The ATP-dependent Clp protease adaptor ClpS from Pseudonocardiaceae poses a mixed chemical problem. Its helices expose greasy side chains, while a neighboring loop carries three aspartates in a row. An antibody must cover the nonpolar surface without stranding those charges away from water or a polar partner.

Target sequence: MKDEMGWRVVVRDDDVTTVHLVAYVLHLVCELPLPAAVDLMWQVHTRGEAEVDRFAGRHEAERLVARLQGYGLHGMVRAA

Starting antibody Fv: VH: QVQLQESGPGLVKPSETLSLTCTVSGFSISNSFLHWVRQAPGKGLEWLGVIFVDIFTQYNTPFTSRLTISVDTSKNQFSLKLSSVTAADTAVYYCARVAGLGDMHWGQGTLVTVSS VL: EIVLTQSPDFQSVTPKEKVTITCRASQSVDISVHWYQQKPDQSPKLLIKHSSQLLSGIPSRFSGSGSGTDFTLTINSLEAEDAATYYCQQLLSLPLTFGQGTKLEIK

Predicted structure:
């Protein structure tokens, strides 16, 4: 039996990115309500990273990561 | 160089309200996580609560009925009010601010003694 | 609420010795544990975030490990300046909680 895997978009913490920037980029780019964006940003701060979205196709995940990276966030794609 | 500083009365009578202010210089407190933490003499650290202005506020469970954290962005200050204090509330009180994802900046702490 | 229990409560140690401090969580906290150093009359100082990530400017003799419920702070060759109280903190869920602390003194 072969496991089916999706593609996760993850944002990782760093020592320089402000919590304000992370929350507003997630709000604007991932189209999350601001409270949900702040909650994900809290998870990045407290857990080191957070999954912000999933896609069936890898290229959709890579496109979102490219947008996040364009705003200075440490976005990456991972197999589920 | 001091960037967060707690201020307020060092002595509070039982049953009254403990009130402290944290003044932040060099940084805006808007869109930041703002914490209060305390430490009873000779004891460990106890988290009291956090505020992110207009988004959420959370208090440690024992304090939900007595604690208020508030923010004055025009003065770049945030405050702690703890009502109905007893001797058990005697502690060094620290304010703290999270500005970056992996940091936390602490004030120097201020001792508040609850005594008749 | 998630309770953190540190061990030992107190340890008197000789310089150059290896020191191990443990922190056990009452339920899984994944890697969401930070370690702090607090010297007398000072505010806490963050040493390690996310169980094992050493902050910039912290000496490499400090290391952290663990996930789930069991976490360890290690000082591989103790120096006199390391005399302090050490706290673990879990950040997985609110309310944020600290361990009770481990005091290290120099013999």
């Amino acid at each position: 039996m072969k496991d089916e895997m999706g593609w996760r978009v993850v944002v990782r913490d760093d020592d320089v990115t402000t919590v304000h920037l992370v929350a507003y980029v997630l709000h604007l780019v991932c189209e999350l309500p601001l409270p949900a964006a702040v909650d994900l940003m809290w998870q990045v701060h407290t857990r080191g990273e957070a999954e912000v979205d999933r896609f069936a196709g890898r290229h959709e995940a890579e496109r979102l990561v490219a947008r996040l990276q364009g705003y200075g966030l440490h976005g990456m794609v991972r197999a589920a | 160089q001091v960037q967060l500083q707690e201020s307020g009365p060092g002595l509070v009578k039982p049953s009254e309200t403990l009130s402290l202010t944290c003044t932040v210089s060099g940084f805006s407190i808007s869109n930041s996580f703002l914490h209060w933490v305390r430490q009873a003499p000779g004891k460990g650290l106890e988290w009291l609560g956090v505020i992110f202005v207009d988004i959420f506020t959370q208090y440690n469970t024992p304090f939900t009925s007595r604690l208020t954290i508030s923010v004055d962005t025009s003065k770049n200050q945030f405050s702690l009010k703890l009502s109905s204090v007893t001797a058990a509330d005697t502690a060094v009180y620290y304010c703290a601010r999270v500005a970056g994802l992996g940091d936390m900046h602490w004030g120097q702490g201020t001792l508040v003694t609850v005594s008749s | 609420e998630i309770v953190l229990t540190q061990s030992p409560d107190f340890q008197s140690v000789t310089p150059k010795e290896k020191v191990t401090i443990t922190c056990r969580a009452s339920q899984s906290v994944d890697i969401s544990v930070h370690w702090y150093q607090q010297k007398p009359d000072q505010s806490p100082k963050l040493l390690i975030k996310h169980s094992s990530q050493l902050l910039s400017g912290i000496p490499s003799r400090f290391s952290g490990s663990g996930s789930g419920t069991d976490f360890t702070l290690t000082i591989n060759s103790l120096e006199a300046e390391d005399a302090a109280t050490y706290y673990c903190q879990q950040l997985l869920s609110l309310p944020l909680t600290f361990g009770q602390g481990t005091k290290l003194e120099i013999k």

Numbering runs sequentially along each chain. All structures and binding outcomes here are computed, not measured, so read them as predictions. Each candidate is compared with the reference, the best design so far.

Candidate 1 changes heavy-chain Phe33 to Met and light-chain Ser32 to Asp. Phe33 rests on target Val38, Met41 and Trp42, while Ser32 hydrogen-bonds to the target's Thr46 backbone. Is the pair expected to enhance or reduce affinity?

Result: Expected to reduce it. No reliable binding pose emerges. Losing a rigid ring or placing a charge beside the target backbone could each be responsible.

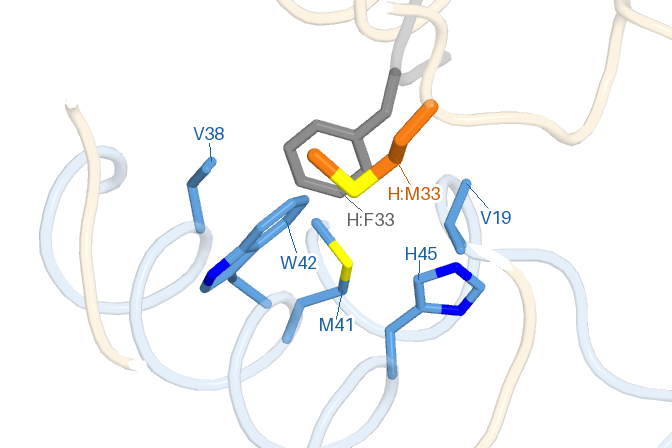
Heavy-chain Phe33 (gray) to Met (orange), with target Val38, Met41 and Trp42 (blue). Dashes in these pictures mark polar contacts in a single prediction; some don't hold up in repeat predictions, and the text doesn't count them.

Candidate 2 changes heavy-chain Phe33 to Leu and Leu101 to Gly. Leu101 touches target Asp13, Thr17, Val22, Val44 and His45, and shares a backbone hydrogen bond with Thr17. Is this variant worth synthesizing for tighter binding?

Result: No, it is predicted to bind worse. Its placement is uncertain. Both substitutions remove nonpolar surface, so either might loosen the fit.

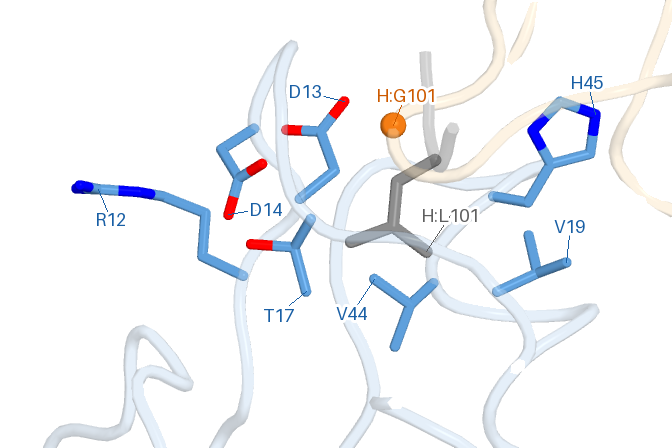
Heavy-chain Leu101 to Gly, overlaid on the reference pose near target Thr17 and His45.

Candidate 3 changes only heavy-chain Phe33 to Leu, against target Val38, Met41 and Trp42. Does this compromise recognition?

Result: Yes, predicted recognition suffers, and no dependable pose is found. Leucine is hydrophobic too, which suggests that this patch needs the ring's size or flat shape.

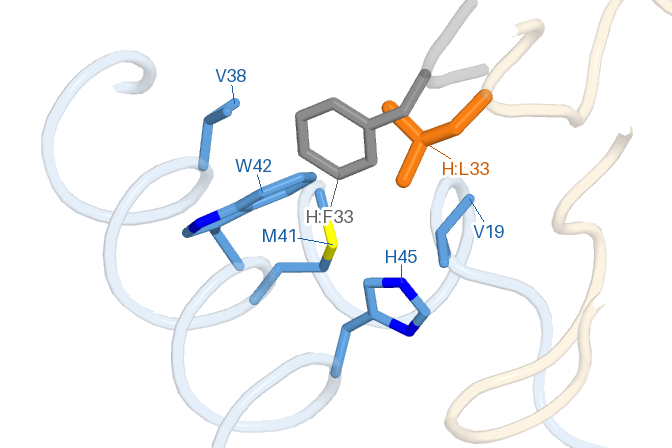
Heavy-chain Phe33 to Leu, beside target Val38, Met41 and Trp42.

Candidate 4 changes heavy-chain Gln58 to Arg in CDR-H2, where glutamine makes no lasting target contact. Should we expect the binder to improve?

Result: Yes, improvement is expected. Arginine only grazes target Asp39, but opposite charges attract at a distance, which may explain the gain. This becomes the reference, carrying Arg58 forward.

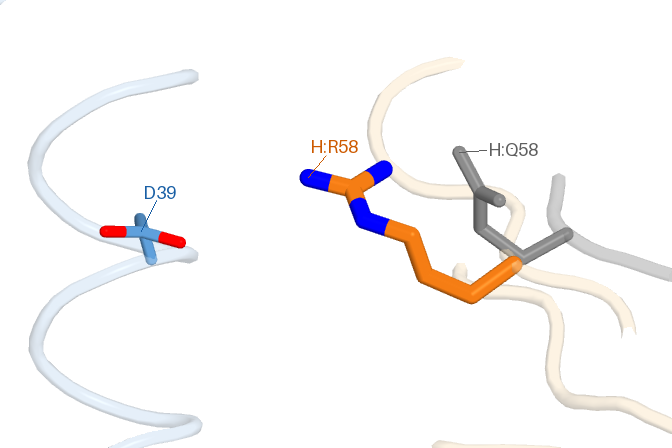
Heavy-chain Gln58 to Arg, with target Asp39.

Candidate 5 changes heavy-chain Leu101 to Gly in CDR-H3. In the current reference, leucine contacts target Asp13, Asp14, Val44 and His45, with a backbone hydrogen bond to Thr17. Should affinity rise or fall?

Result: It is expected to fall sharply, with no convincing pose. Glycine probably leaves a gap and makes the loop too flexible to hold its backbone bond.

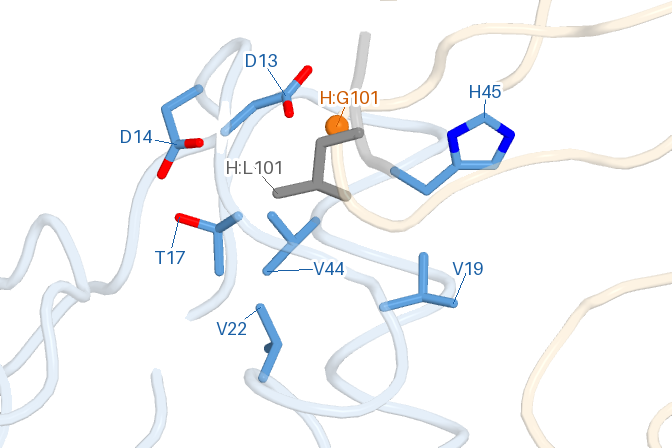
Heavy-chain Leu101 to Gly, overlaid on the reference pose near target Asp13, Val44 and His45.

Candidate 6 changes heavy-chain Phe33 to Leu and light-chain Leu92 to Asp. Phe33 now also reaches target Val19, while Leu92 lies against target Arg47 and hydrogen-bonds to it through its own backbone. Is this one worth making?

Result: No, predicted binding is far worse, and the pose is unresolved. Aspartate might seem a natural partner for arginine, but it does not rescue a variant carrying the already unfavorable Leu33.

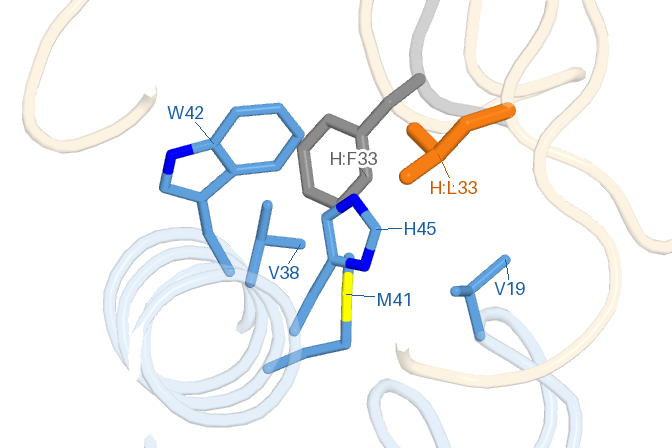
Heavy-chain Phe33 to Leu, among target Val19, Val38, Met41 and Trp42.

Candidate 7 changes heavy-chain Phe56 to Tyr. This CDR-H2 ring sits on target Val38 and Trp42. Does adding a hydroxyl compromise recognition?

Result: Yes, predicted recognition is severely compromised. No trustworthy pose remains. The hydroxyl may crowd its neighbors or lose contact with water without gaining a hydrogen bond.

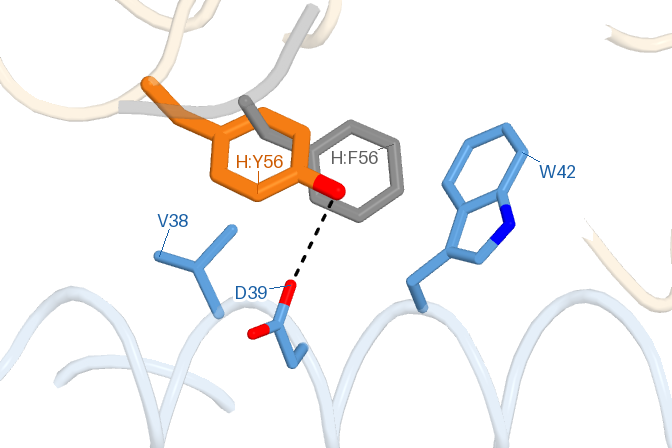
Heavy-chain Phe56 to Tyr, beside target Val38, Asp39 and Trp42.

Candidate 8 changes heavy-chain Phe33 to Asn and Ile55 to Leu. Phe33 covers the patch around target Met41, and Ile55 meets target Leu34, Pro35 and Val38. Should we expect improvement?

Result: No, expect a steep decline. The binder has no clear placement. Given the earlier cost of removing Phe33, a small polar amide there is the likelier culprit, though neither substitution is isolated.

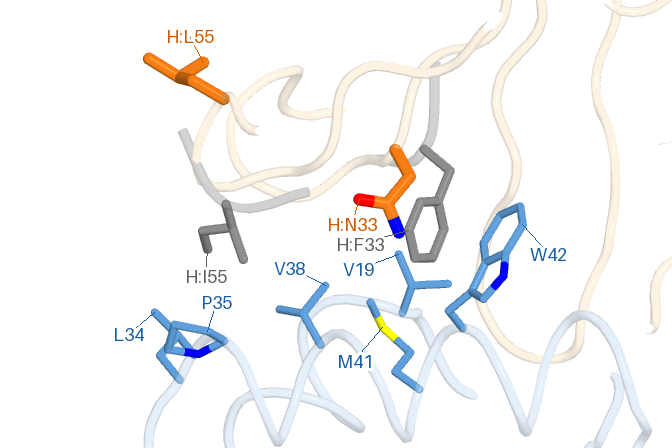
Heavy-chain Phe33 to Asn and Ile55 to Leu, overlaid on the reference pose near target Leu34, Val38 and Met41.

Candidate 9 changes heavy-chain Phe56 to His and light-chain Ser32 to Asp. The former touches target Val38 and Trp42, the latter the target's Thr46 backbone. Is the pair likely to enhance or reduce affinity?

Result: Expected to reduce it greatly, leaving the pose uncertain. Histidine, like tyrosine, brings polarity to a greasy contact, although the aspartate may also contribute.

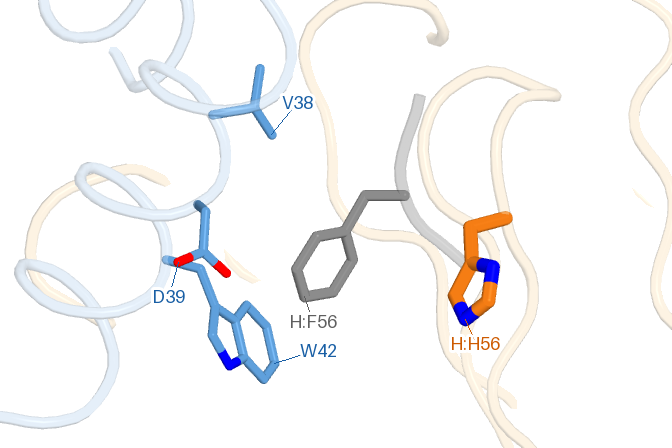
Heavy-chain Phe56 to His, overlaid on the reference pose near target Val38 and Trp42.

Candidate 10 changes heavy-chain Leu101 to Gly and light-chain Leu96 to Val. Leu101 spans the target's acidic loop and His45, while Leu96 leans on target Trp42. Does this merit synthesis?

Result: No, it is predicted to bind much more weakly, with no credible pose. Gly101 alone causes a large drop, so the shorter valine's effect remains unknown.

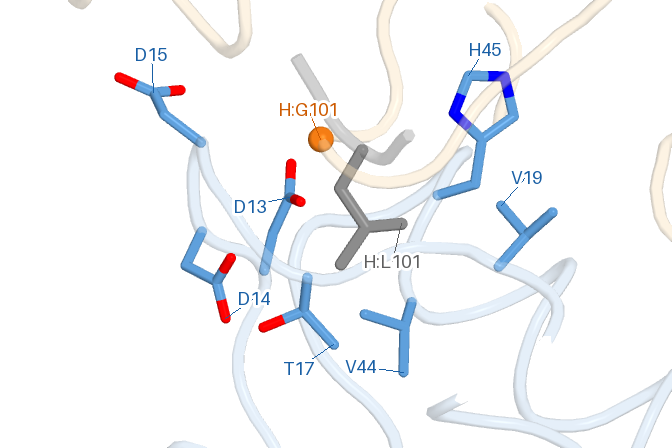
Heavy-chain Leu101 to Gly, overlaid on the reference pose near target Asp13, Asp14 and His45.

Candidate 11 changes light-chain Ile31 to Trp and Leu91 to Gln. Ile31 brushes target Arg47, and Leu91 presses against target Thr46. Is recognition compromised?

Result: Yes, modeled recognition is far poorer. Without a reliable pose, crowding by tryptophan and lost nonpolar contact from glutamine both remain plausible.

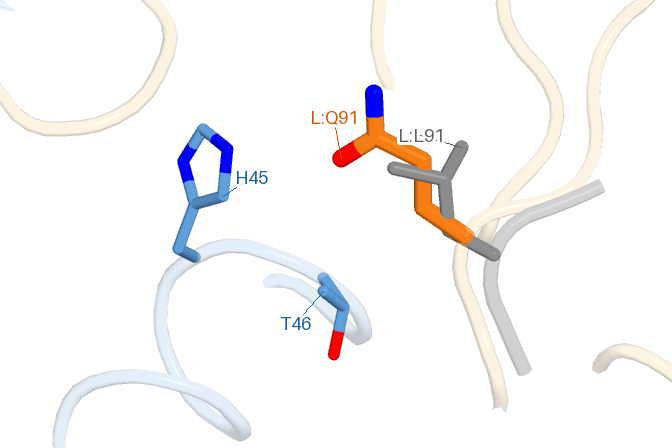
Light-chain Leu91 to Gln, with target His45 and Thr46.

Candidate 12 changes heavy-chain Phe56 to Arg and light-chain His50 to Leu. Phe56 covers target Val38 and Trp42, while His50 hydrogen-bonds to target Asp13 and touches Gly48. Should the binder improve?

Result: No, expect a large decline. The bound arrangement is unclear. One substitution puts charge on a nonpolar patch and the other removes an aspartate's partner, so both could hurt.

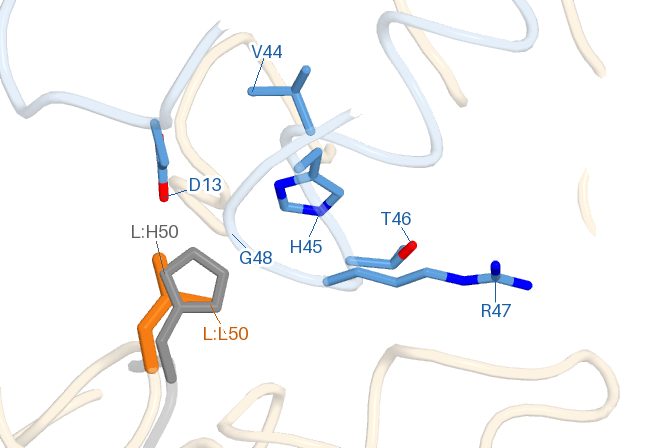
Light-chain His50 to Leu, overlaid on the reference pose near target Asp13 and Gly48.

Candidate 13 changes heavy-chain Phe52 to Trp and Ile55 to Leu. Phe52 contacts target Val38 and Met41, and Ile55 contacts target Leu34, Pro35 and Val38. Is the pair expected to enhance or reduce affinity?

Result: Expected to enhance it. Trp52 reaches target Val19, His20, Ala23 and Val38, while Leu55 keeps isoleucine's partners. The larger ring may bridge the two helices better, though the credit cannot be divided. Elsewhere, heavy-chain Trp47 meets target Trp42, and light-chain His50 hydrogen-bonds to the target's Gly48 backbone. Heavy-chain Asn31 loses its hydrogen bond to target His20, and heavy-chain Leu101 leaves target Val44 and His45. Both substitutions join the reference.

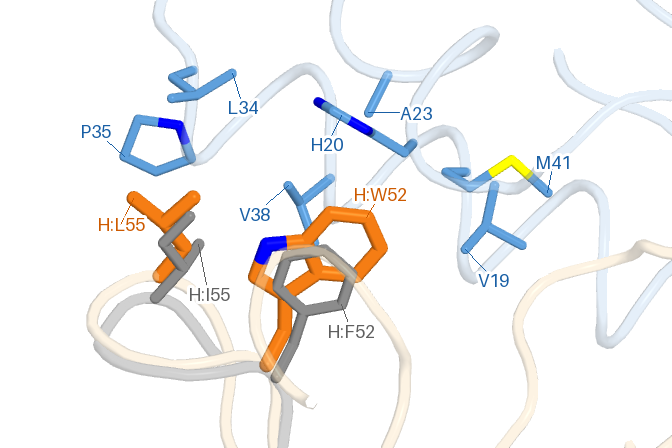
Heavy-chain Phe52 to Trp and Ile55 to Leu, with target Val19, His20, Ala23, Leu34 and Val38.

Candidate 14 changes heavy-chain Leu55 to Phe and Gly100 to Pro. Leu55 nestles against target Leu34, Pro35 and Val38, while Gly100 skims target Thr17, Thr18 and Val19. Is this worth synthesizing?

Result: No, much weaker binding is predicted, with no settled pose. Phenylalanine may be too bulky here, or proline may distort a loop that hydrogen-bonds to the target backbone.

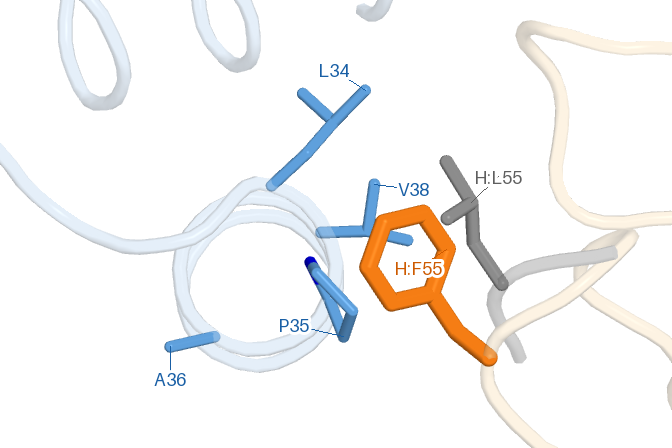
Heavy-chain Leu55 to Phe, overlaid on the reference pose near target Leu34, Pro35 and Val38.

Candidate 15 changes heavy-chain Gly100 to Arg and light-chain Ser56 to Phe. Gly100 lightly contacts target Thr17 through Val19, and the Ser56 backbone hydrogen-bonds to target Asp15. Does this compromise recognition?

Result: No, predicted recognition improves. Arg100 hydrogen-bonds to the target's Val16 backbone and lies along Thr18, and heavy-chain Leu101 regains target His45. Light-chain Phe56 has no persistent contact, so arginine near the acidic loop is the likelier contributor, although it is not tested alone. The new reference keeps both.

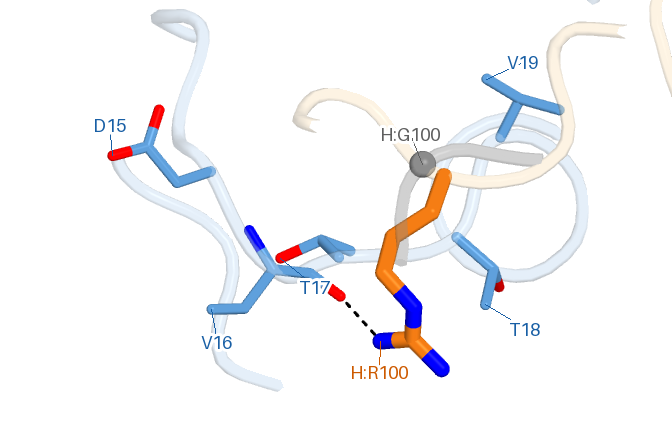
Heavy-chain Gly100 to Arg, beside target Asp15, Val16 and Thr18.

Candidate 16 changes heavy-chain Trp52 to Leu and Arg100 to Ile. Trp52 covers target Val19, His20, Ala23 and Val38, while Arg100 engages target Val16 and Thr18. Should we expect a better binder?

Result: No, expect a marked decline. Leu52 scarcely reaches target Val38 and Met41, and Ile100 touches target Asp15 and Val16 without the hydrogen bond. Heavy-chain Leu101 gains target Val22, but heavy-chain Phe33, Leu55 and Phe56 lose target Val38, Pro35 and Asp39, respectively. Together, the substitutions seem to loosen the surrounding fit.

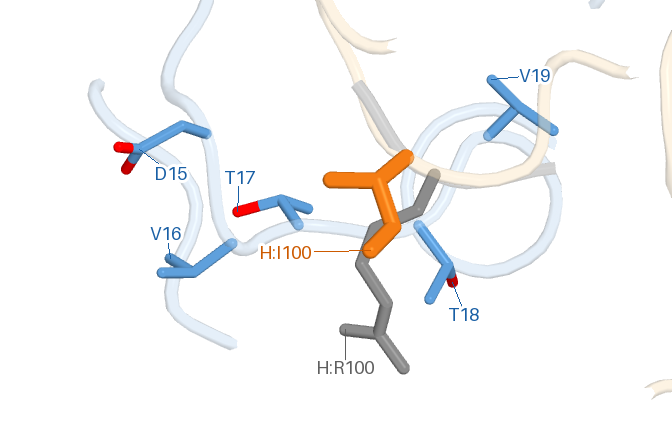
Heavy-chain Arg100 to Ile, beside target Asp15, Val16 and Thr18.

The best design is candidate 15, predicted to be far better than the start, with a confidently modeled interface. It carries heavy-chain Phe52 to Trp, Ile55 to Leu, Gln58 to Arg and Gly100 to Arg, plus light-chain Ser56 to Phe.

Final sequence: VH: QVQLQESGPGLVKPSETLSLTCTVSGFSISNSFLHWVRQAPGKGLEWLGVIWVDLFTRYNTPFTSRLTISVDTSKNQFSLKLSSVTAADTAVYYCARVARLGDMHWGQGTLVTVSS VL: EIVLTQSPDFQSVTPKEKVTITCRASQSVDISVHWYQQKPDQSPKLLIKHSSQLLFGIPSRFSGSGSGTDFTLTINSLEAEDAATYYCQQLLSLPLTFGQGTKLEIK

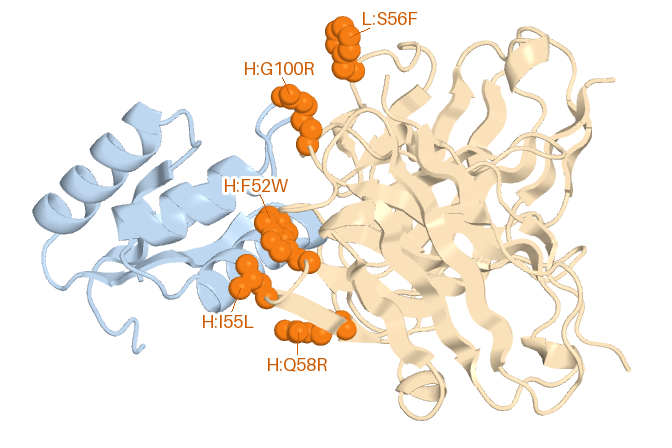
The final complex, with the target pale blue, the binder pale orange and side chains that differ from the start as orange spheres.

Over the target's helices, the predictions favor closely fitted nonpolar side chains: heavy-chain Phe33 and Phe56 on target Val38 and Trp42, and heavy-chain Trp52 together with Leu55 alongside them. Light-chain Leu91, Leu92 and Leu96 extend the contact, though they are varied only in combinations.

Around the acidic residues, the predictions favor positive charges and hydrogen-bond donors. In the final model, heavy-chain Arg58 forms a salt bridge with target Asp39, light-chain Lys49 pairs with target Asp13 and Asp15, and light-chain His50 hydrogen-bonds to target Asp13. Heavy-chain Ala99, Arg100 and Leu101 hold the target backbone, with the leucine also supplying needed bulk.

The clearest things to avoid are leucine at heavy-chain 33, tyrosine at heavy-chain 56 and glycine at heavy-chain 101, each unfavorable alone. Paired substitutions also caution against proline at heavy-chain 100, a smaller side chain at heavy-chain 52 and aspartate at light-chain 32.